# A nanobody against an acidic helix and its flanking loops

The site posed a mixed chemical problem: exposed hydrophobic side chains lay among carboxylates, so a binder had to cover a greasy helical surface while accommodating the negative charge around it. The target was an acyl carrier protein family member from Pelosinus fermentans JBW45, and the binder was a nanobody (VHH). All structures and changes in binding came from computation, not from measurement.

Target sequence: MSLKEVVNQLENIIREELRLGEGMKITYDTTLEEIGVDSITMMQLLVFIEERFGFEFGEDALLRGNMMCIHDLVDYILPRIQEDDNC

Starting nanobody: EVQLVESGGGLVQPGGSLRLSCAASGGTSSYSIMGWFRQAPGKEREFVAAILLSRGYTAYADSVKGRFTISADNSKNTAYLQMNSLKPEDTAVYYCAKFKRPDAFDWGQGTLVTVSS

Residues are numbered sequentially along each chain, not by an antibody scheme. In the starting model, the binder's Ile33, Phe47, Ala50 and Leu52 covered the target's Ile40, Met43 and Val47. CDR2 reached the target's loop from Glu56 to Leu62, while CDR3 spanned from the target's Glu51 to Glu17 and Arg19. Each trial edited the best design so far, called the template.

## The CDR loops around the central helix

Trial 1 paired Ile33→Val in CDR1 with Pro102→Arg in CDR3, and predicted binding was essentially unchanged. Ile33 had rested on the target's Met43, Gln44 and Val47, whereas the shorter valine only grazed Met43. Arg102 exchanged proline's contact with the target's Leu18 for packing and a backbone-to-backbone hydrogen bond with Glu17. The binder's Lys100 also lost its salt bridge to the target's Glu51. Gains and losses may have cancelled, and neither edit was kept.

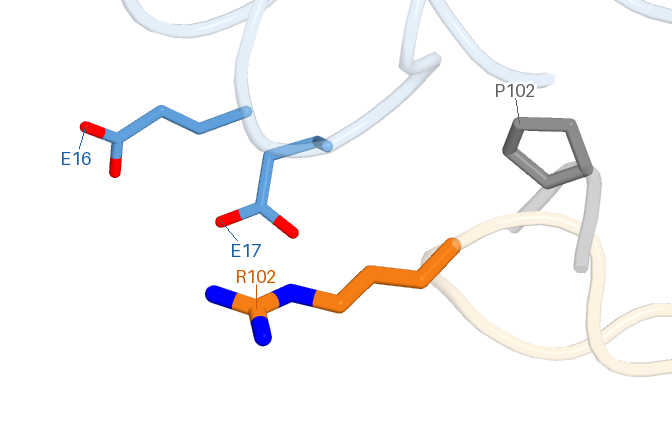
Pro102→Arg beside the target's Glu16 and Glu17, with the old side chain in gray, the new one in orange and target residues in blue. The close-ups each come from a single predicted structure, whose polar contacts are dashed; some don't hold up in repeat predictions, and the text doesn't count them.

In trial 2, Ser30→Arg in CDR1 and Tyr57→Val in CDR2 made the modelled interaction stronger. Ser30 had no steady partner, but arginine reached the target's Glu56 and formed a salt bridge. Val57 gave up tyrosine's hydrogen bond to the backbone of the target's Phe57, packing against that residue instead while still touching Leu62. Either the charge pairing or the compact hydrophobic fit could have helped. Both edits entered the template.

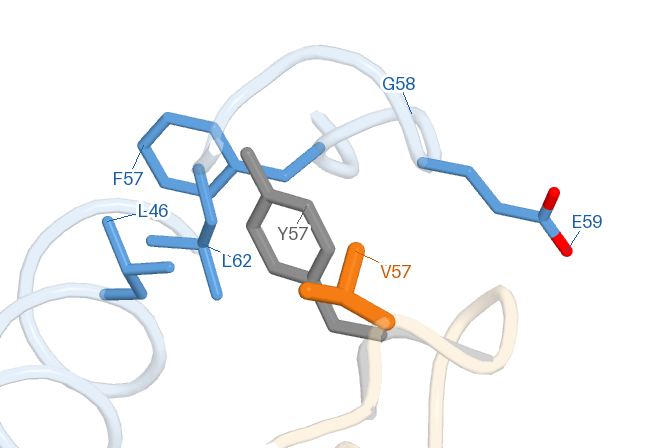
Tyr57→Val near the target's Phe57, Glu59 and Leu62.

Trial 3 combined Ile33→Val with Pro102→Ser and was expected to reduce affinity sharply. The template's Ile33 had covered the target's Met43, Gln44 and Val47, and Pro102 had lain against Leu18 and Gln44. The variant could not be placed reliably. Since Val33 had been tolerated in trial 1, the serine or the changed background may have mattered.

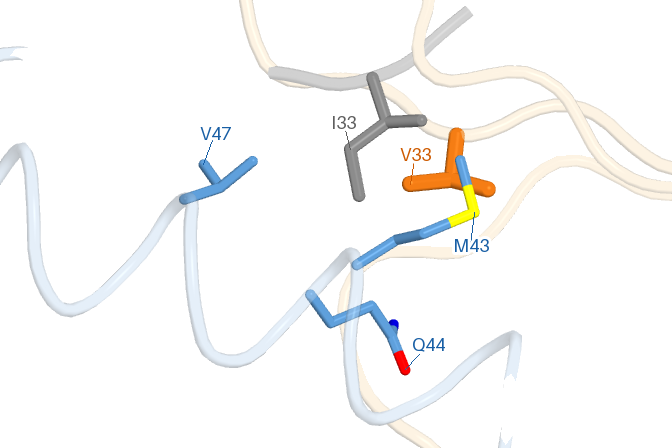
Ile33→Val by the target's Met43, Gln44 and Val47.

With Ser32→Thr and Ile33→Arg in trial 4, predicted binding fell steeply, and no dependable pose emerged. Ser32 had only brushed the target's Val47, while Ile33 sat centrally on the helix. A long, charged arginine plausibly suited the surface of the target's Met43 and Val47 poorly, although the threonine's share was not separated. The template stayed as it was.

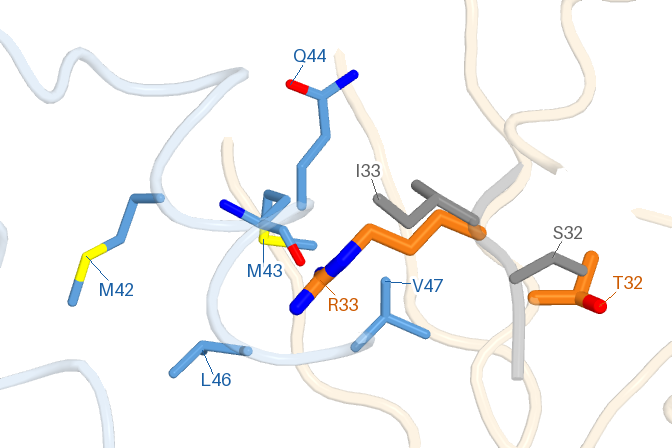
Ile33→Arg and Ser32→Thr, laid onto the template's pose near the target's Met43, Gln44 and Val47.

Trial 5 introduced Ile33→Tyr and, in CDR2, Thr58→Trp; the modelled interaction became much weaker. Thr58 had been at the margin of the target's Met43 and Leu62, and no trustworthy pose showed where the new rings would go. Tyrosine may have crowded the space that isoleucine filled against the helix, but tryptophan could also have interfered.

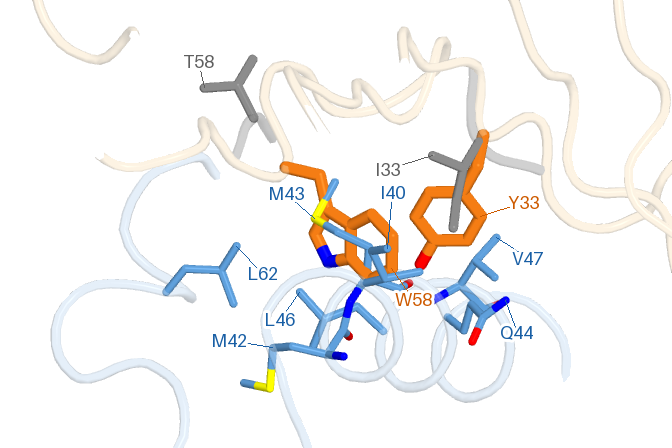
Thr58→Trp and Ile33→Tyr, laid onto the template's pose near the target's Met43, Val47 and Leu62.

Predicted binding was reduced in trial 6 by Tyr31→Phe in CDR1 together with Ile51→Leu in CDR2. Phe31 kept tyrosine's packing on the target's Glu50 and Glu51 and added Val47, while binder position 51 remained in marginal contact with Met43. Elsewhere some packing was gained, but the binder's Ser54 lost its hydrogen bond to the target's Glu50, and framework Phe37 left the target's Ile40. Those losses may have outweighed the gains, and the pair was dropped.

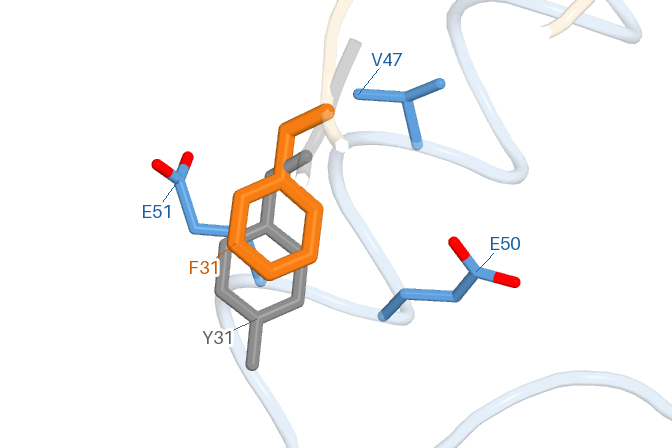
Tyr31→Phe against the target's Val47, Glu50 and Glu51.

## CDR3 and CDR2 at the edges of the site

Trial 7 made a single CDR3 edit, Arg101→Ile, which was expected to reduce affinity greatly. Arginine had formed a salt bridge with the target's Glu17, packed on Phe48 and hydrogen-bonded to Gln44 through its backbone. With isoleucine, no reliable complex was found. Hydrophobic bulk apparently could not substitute for a long side chain ending in a positive charge.

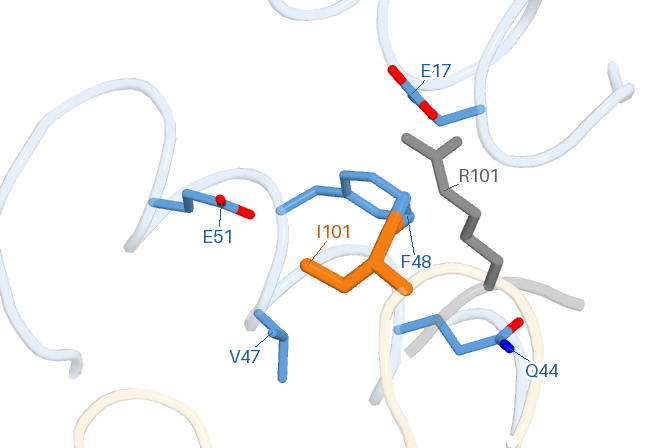
Arg101→Ile among the target's Glu17, Gln44 and Phe48.

Ser54→Thr in CDR2 and Phe99→His in CDR3, tested in trial 8, left the modelled interaction far weaker. Ser54 had hydrogen-bonded to the target's Glu50 and touched Glu56, while Phe99 had packed on Ile40 and Gln44. The variant's placement was uncertain. Threonine retains a hydroxyl but adds a branch, and histidine makes the ring more polar, so either could have disturbed the fit.

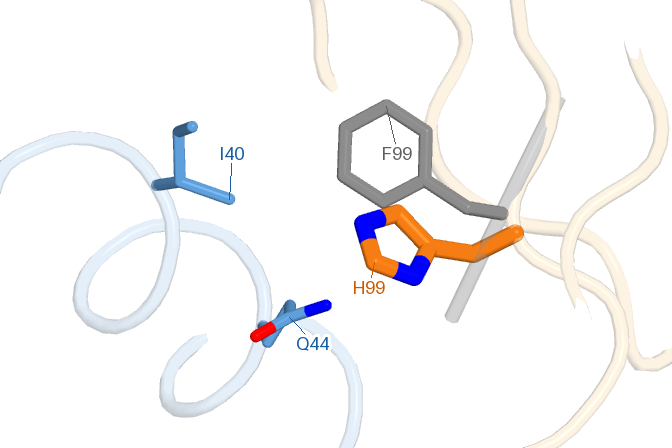
Phe99→His, laid onto the template's pose beside the target's Ile40 and Gln44.

Trial 9 changed only Thr58→Lys, and predicted binding improved. The contacts did not explain why: threonine had skimmed the target's Met43 and Leu62, lysine skimmed only Met43, and the binder's Arg55 lost a salt bridge to the target's Glu56. Extra positive charge near an acidic protein may have helped at longer range. Lys58 joined the template.

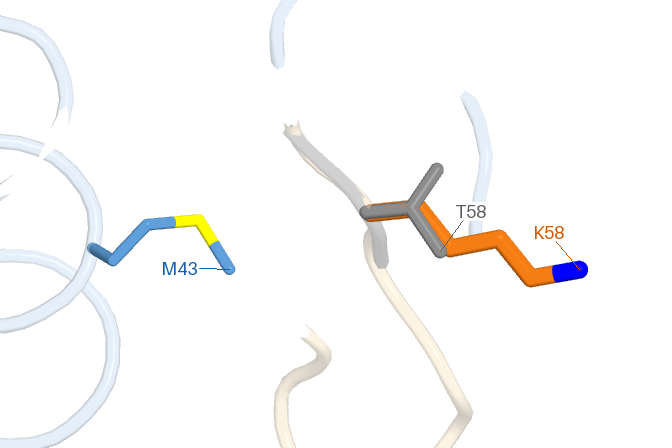
Thr58→Lys near the target's Met43.

In trial 10, Ser32→Asn with Val57→Glu was expected to lower affinity severely, and no convincing pose remained. The binder's Ser32 had made little contact, but Val57 had nestled against the target's Phe57, Glu59 and Leu62. A carboxylate there would face both hydrophobic side chains and a like charge, a probable liability, although the asparagine was not tested alone.

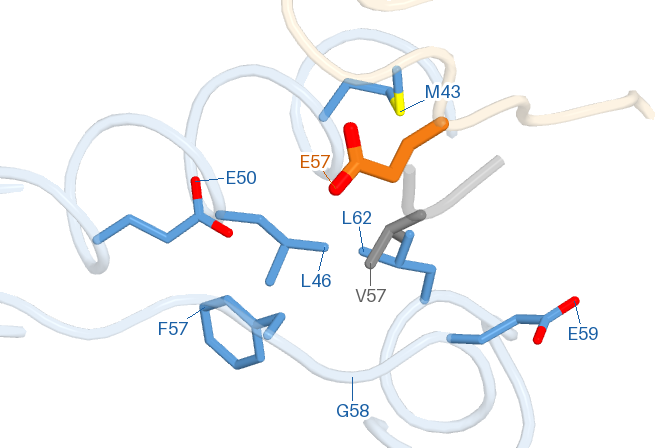
Val57→Glu near the target's Phe57, Glu59 and Leu62.

The charge reversal Lys100→Glu in trial 11 greatly weakened the modelled interaction. In CDR3, lysine had lain across the target's Val47 and Phe48, paired with Glu51 and made a backbone hydrogen bond to Gln44. Glutamate held no steady contact, probably because Glu51 repelled it. The binder's Tyr31 gained a hydrogen bond to that Glu51, but Ile33 slipped off the target's Val47 and Arg30 lost its bridge to Glu56.

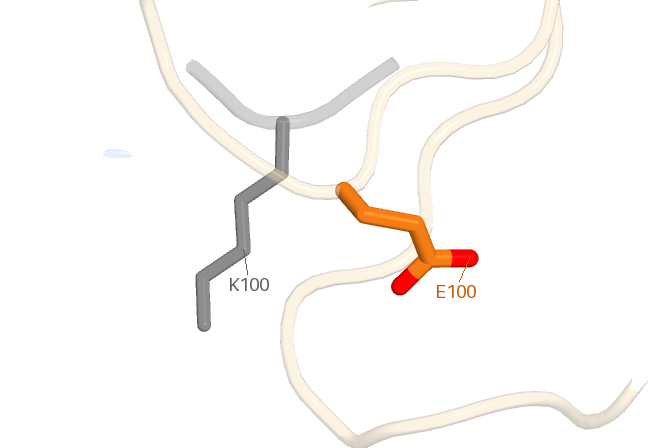
Lys100→Glu, with no target residue close enough to be drawn.

Trial 12 combined Lys100→Val and Arg101→Glu, with a large reduction in predicted binding. The salt bridges to the target's Glu51 and Glu17 both disappeared: Val100 had no steady partner, and Glu101 scarcely reached Gln44. The binder shifted, and its Ile33 again left the target's Val47. This agreed with the single edits in suggesting that these basic residues anchored CDR3, so the template retained them.

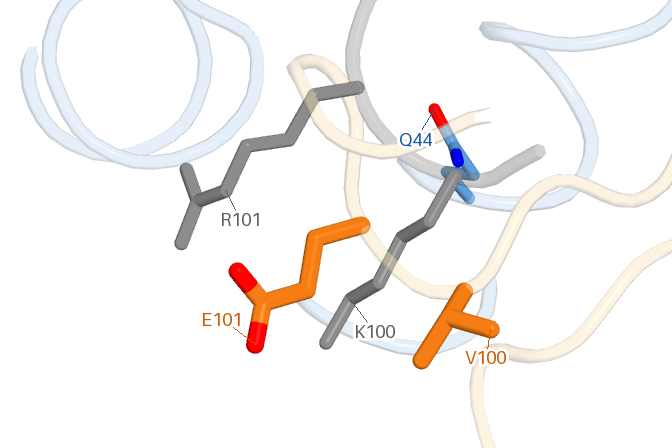
Lys100→Val and Arg101→Glu near the target's Gln44.

## The acidic rim and the hydrophobic face beside it

Trial 13 brought Tyr31→Met in CDR1 together with Arg55→Gly in CDR2 and was expected to enhance affinity. Methionine preserved the packing on the target's Glu50 and Glu51. Arg55 had packed on the target's Glu56 and hydrogen-bonded to its backbone, whereas glycine lay lightly along the loop from Glu56 to Glu59. The binder's Val57 gained the target's Met43 and framework Phe47 gained Ser39, while Arg101 left the target's Phe48. Less bulk may have let the binder settle differently, though neither edit could be credited alone. Both were carried forward.

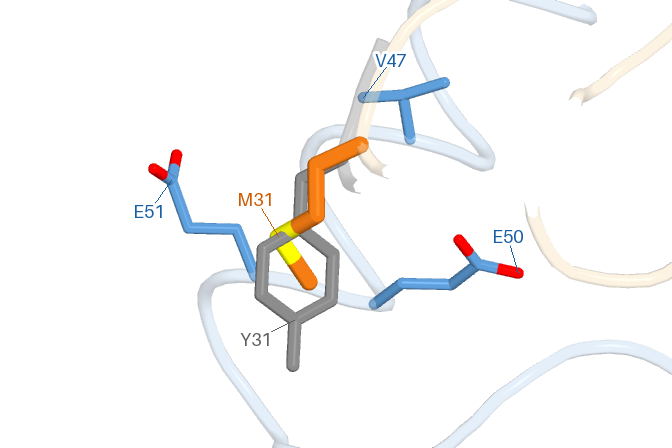
Tyr31→Met against the target's Val47, Glu50 and Glu51.

Arg101→Pro, in trial 14, made the modelled interaction weaker. Proline removed an unfavorable approach to the target's Arg19, but it also lost the Glu17 salt bridge and the backbone hydrogen bond to Gln44, barely reaching Val47 and Glu51. Nearby, the binder's Phe99 moved from the target's Ile40 toward Val47 and Phe48. As with isoleucine and glutamate, the missing positive charge was a likely cost, and arginine stayed.

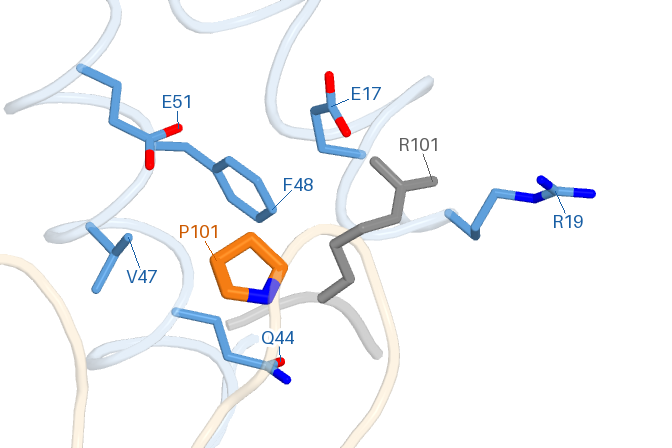
Arg101→Pro amid the target's Glu17, Arg19, Gln44 and Glu51.

For trial 15, the edits were Ile33→Tyr and Gly55→Val, and predicted binding dropped sharply. No credible pose replaced isoleucine's packing on the target's Met43, Gln44 and Val47. Tyr33 had now appeared in two such variants, consistent with limited room over the helix. It was never tested alone, however, and a branched valine might also have fitted poorly against the target's loop.

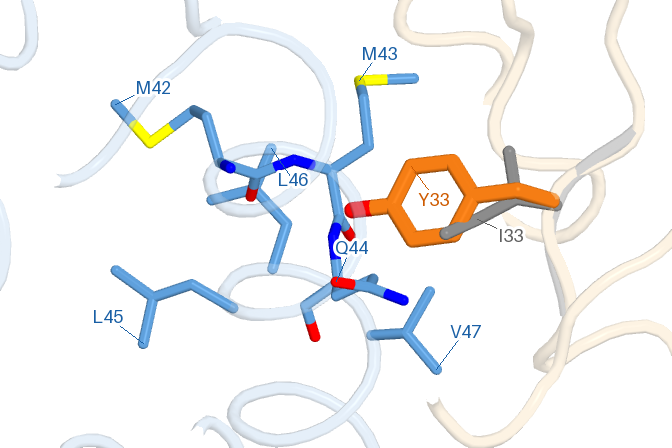
Ile33→Tyr, laid onto the template's pose by the target's Met43, Gln44 and Val47.

The lone CDR2 edit Leu52→Tyr in trial 16 was expected to reduce affinity drastically. Leucine had packed on the target's Leu46 and Val47, and the tyrosine variant had no well-defined pose. This patch seemed to suit a compact aliphatic side chain better than a longer, rigid ring with a polar tip.

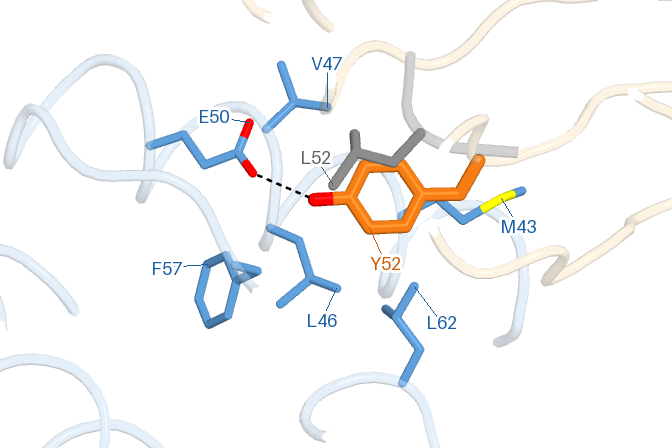
Leu52→Tyr near the target's Leu46, Val47 and Glu50.

In trial 17, Ser54→Pro made the modelled interaction much weaker. Proline still touched the target's Glu56 but lost serine's hydrogen bond to Glu50, having no donor to offer. Its ring may also have constrained CDR2. Given that Thr54 kept a hydroxyl yet belonged to a poorly performing pair, small size may have mattered as well as hydrogen bonding.

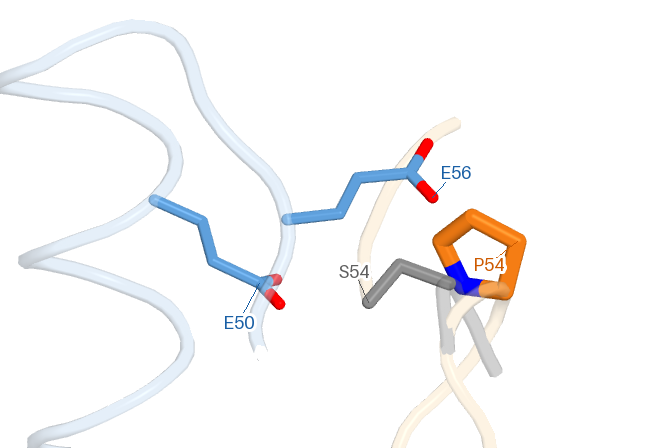
Ser54→Pro beside the target's Glu50 and Glu56.

Trial 18 tested Arg30→Leu and left predicted binding about the same. In this template, arginine only grazed the target's Glu56, and leucine made no steady contact. The salt bridge seen in trial 2 had already faded, which probably left little to lose. Arg30 was retained.

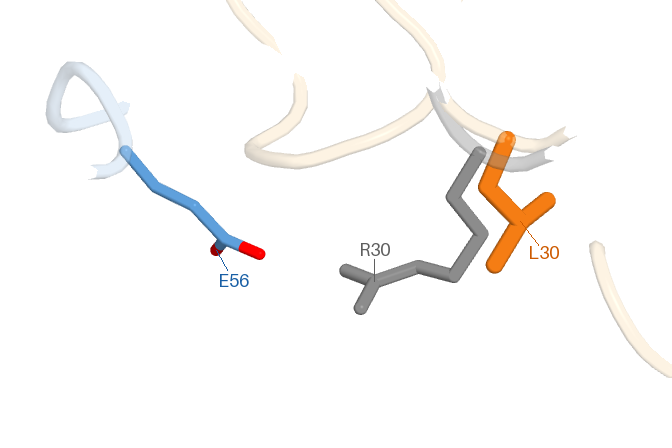
Arg30→Leu near the target's Glu56.

Phe99→Leu and Asp103→Ser, both in CDR3, made up trial 19 and were expected to reduce affinity substantially. Leu99 kept the target's Gln44 but traded Ile40 for Val47. Ser103 exchanged the salt bridge with the target's Arg19 for hydrogen bonds to Gln44 and the backbone of Glu17. The binder's Lys100 also lost its hold on the target's Gln44, Val47 and Phe48. CDR3 appeared to have rearranged unfavorably, and neither edit was kept.

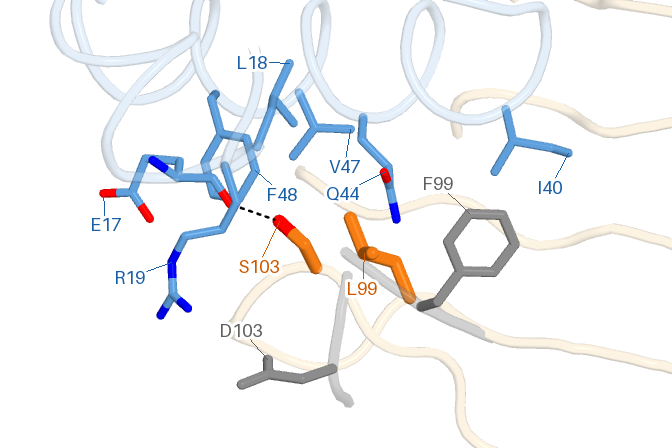
Phe99→Leu and Asp103→Ser among the target's Glu17, Arg19, Ile40, Gln44 and Val47.

## The whole interface

The best design was the template from trial 13, carrying Ser30→Arg, Tyr31→Met, Arg55→Gly, Tyr57→Val and Thr58→Lys. Its predicted binding was greatly improved over the start, and its interface was modelled with confidence.

Final nanobody: EVQLVESGGGLVQPGGSLRLSCAASGGTSRMSIMGWFRQAPGKEREFVAAILLSGGVKAYADSVKGRFTISADNSKNTAYLQMNSLKPEDTAVYYCAKFKRPDAFDWGQGTLVTVSS

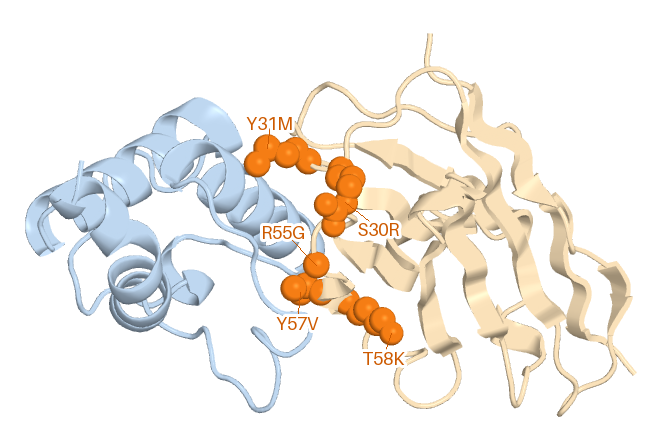
The final complex, with the target in pale blue, the binder in pale orange and side chains that differ from the start as orange spheres.

The predictions favored compact hydrophobic side chains over the target's Met43, Leu46, Val47 and Leu62, supplied by the binder's Ile33, Leu52 and Val57. Binder phenylalanines 37, 47 and 99 covered the target's Ile40. Around this core, the favored polar pairings were the binder's Lys100 with the target's Glu51, Arg101 with Glu17, Asp103 with Arg19, and Ser54 with Glu50. Single edits supported Leu52, Ser54, Lys100 and Arg101 most directly. At the binder's periphery, Lys58 was favored, as were Met31 and Gly55 together, while position 30 accepted either arginine or leucine.

The predictions argued against tyrosine at binder position 52, proline at 54, and removing or reversing the positive charges at 100 and 101. Less certainly, because the evidence came from paired edits, they disfavored bulky or charged residues at 33, an acid at 57 and replacing Phe99.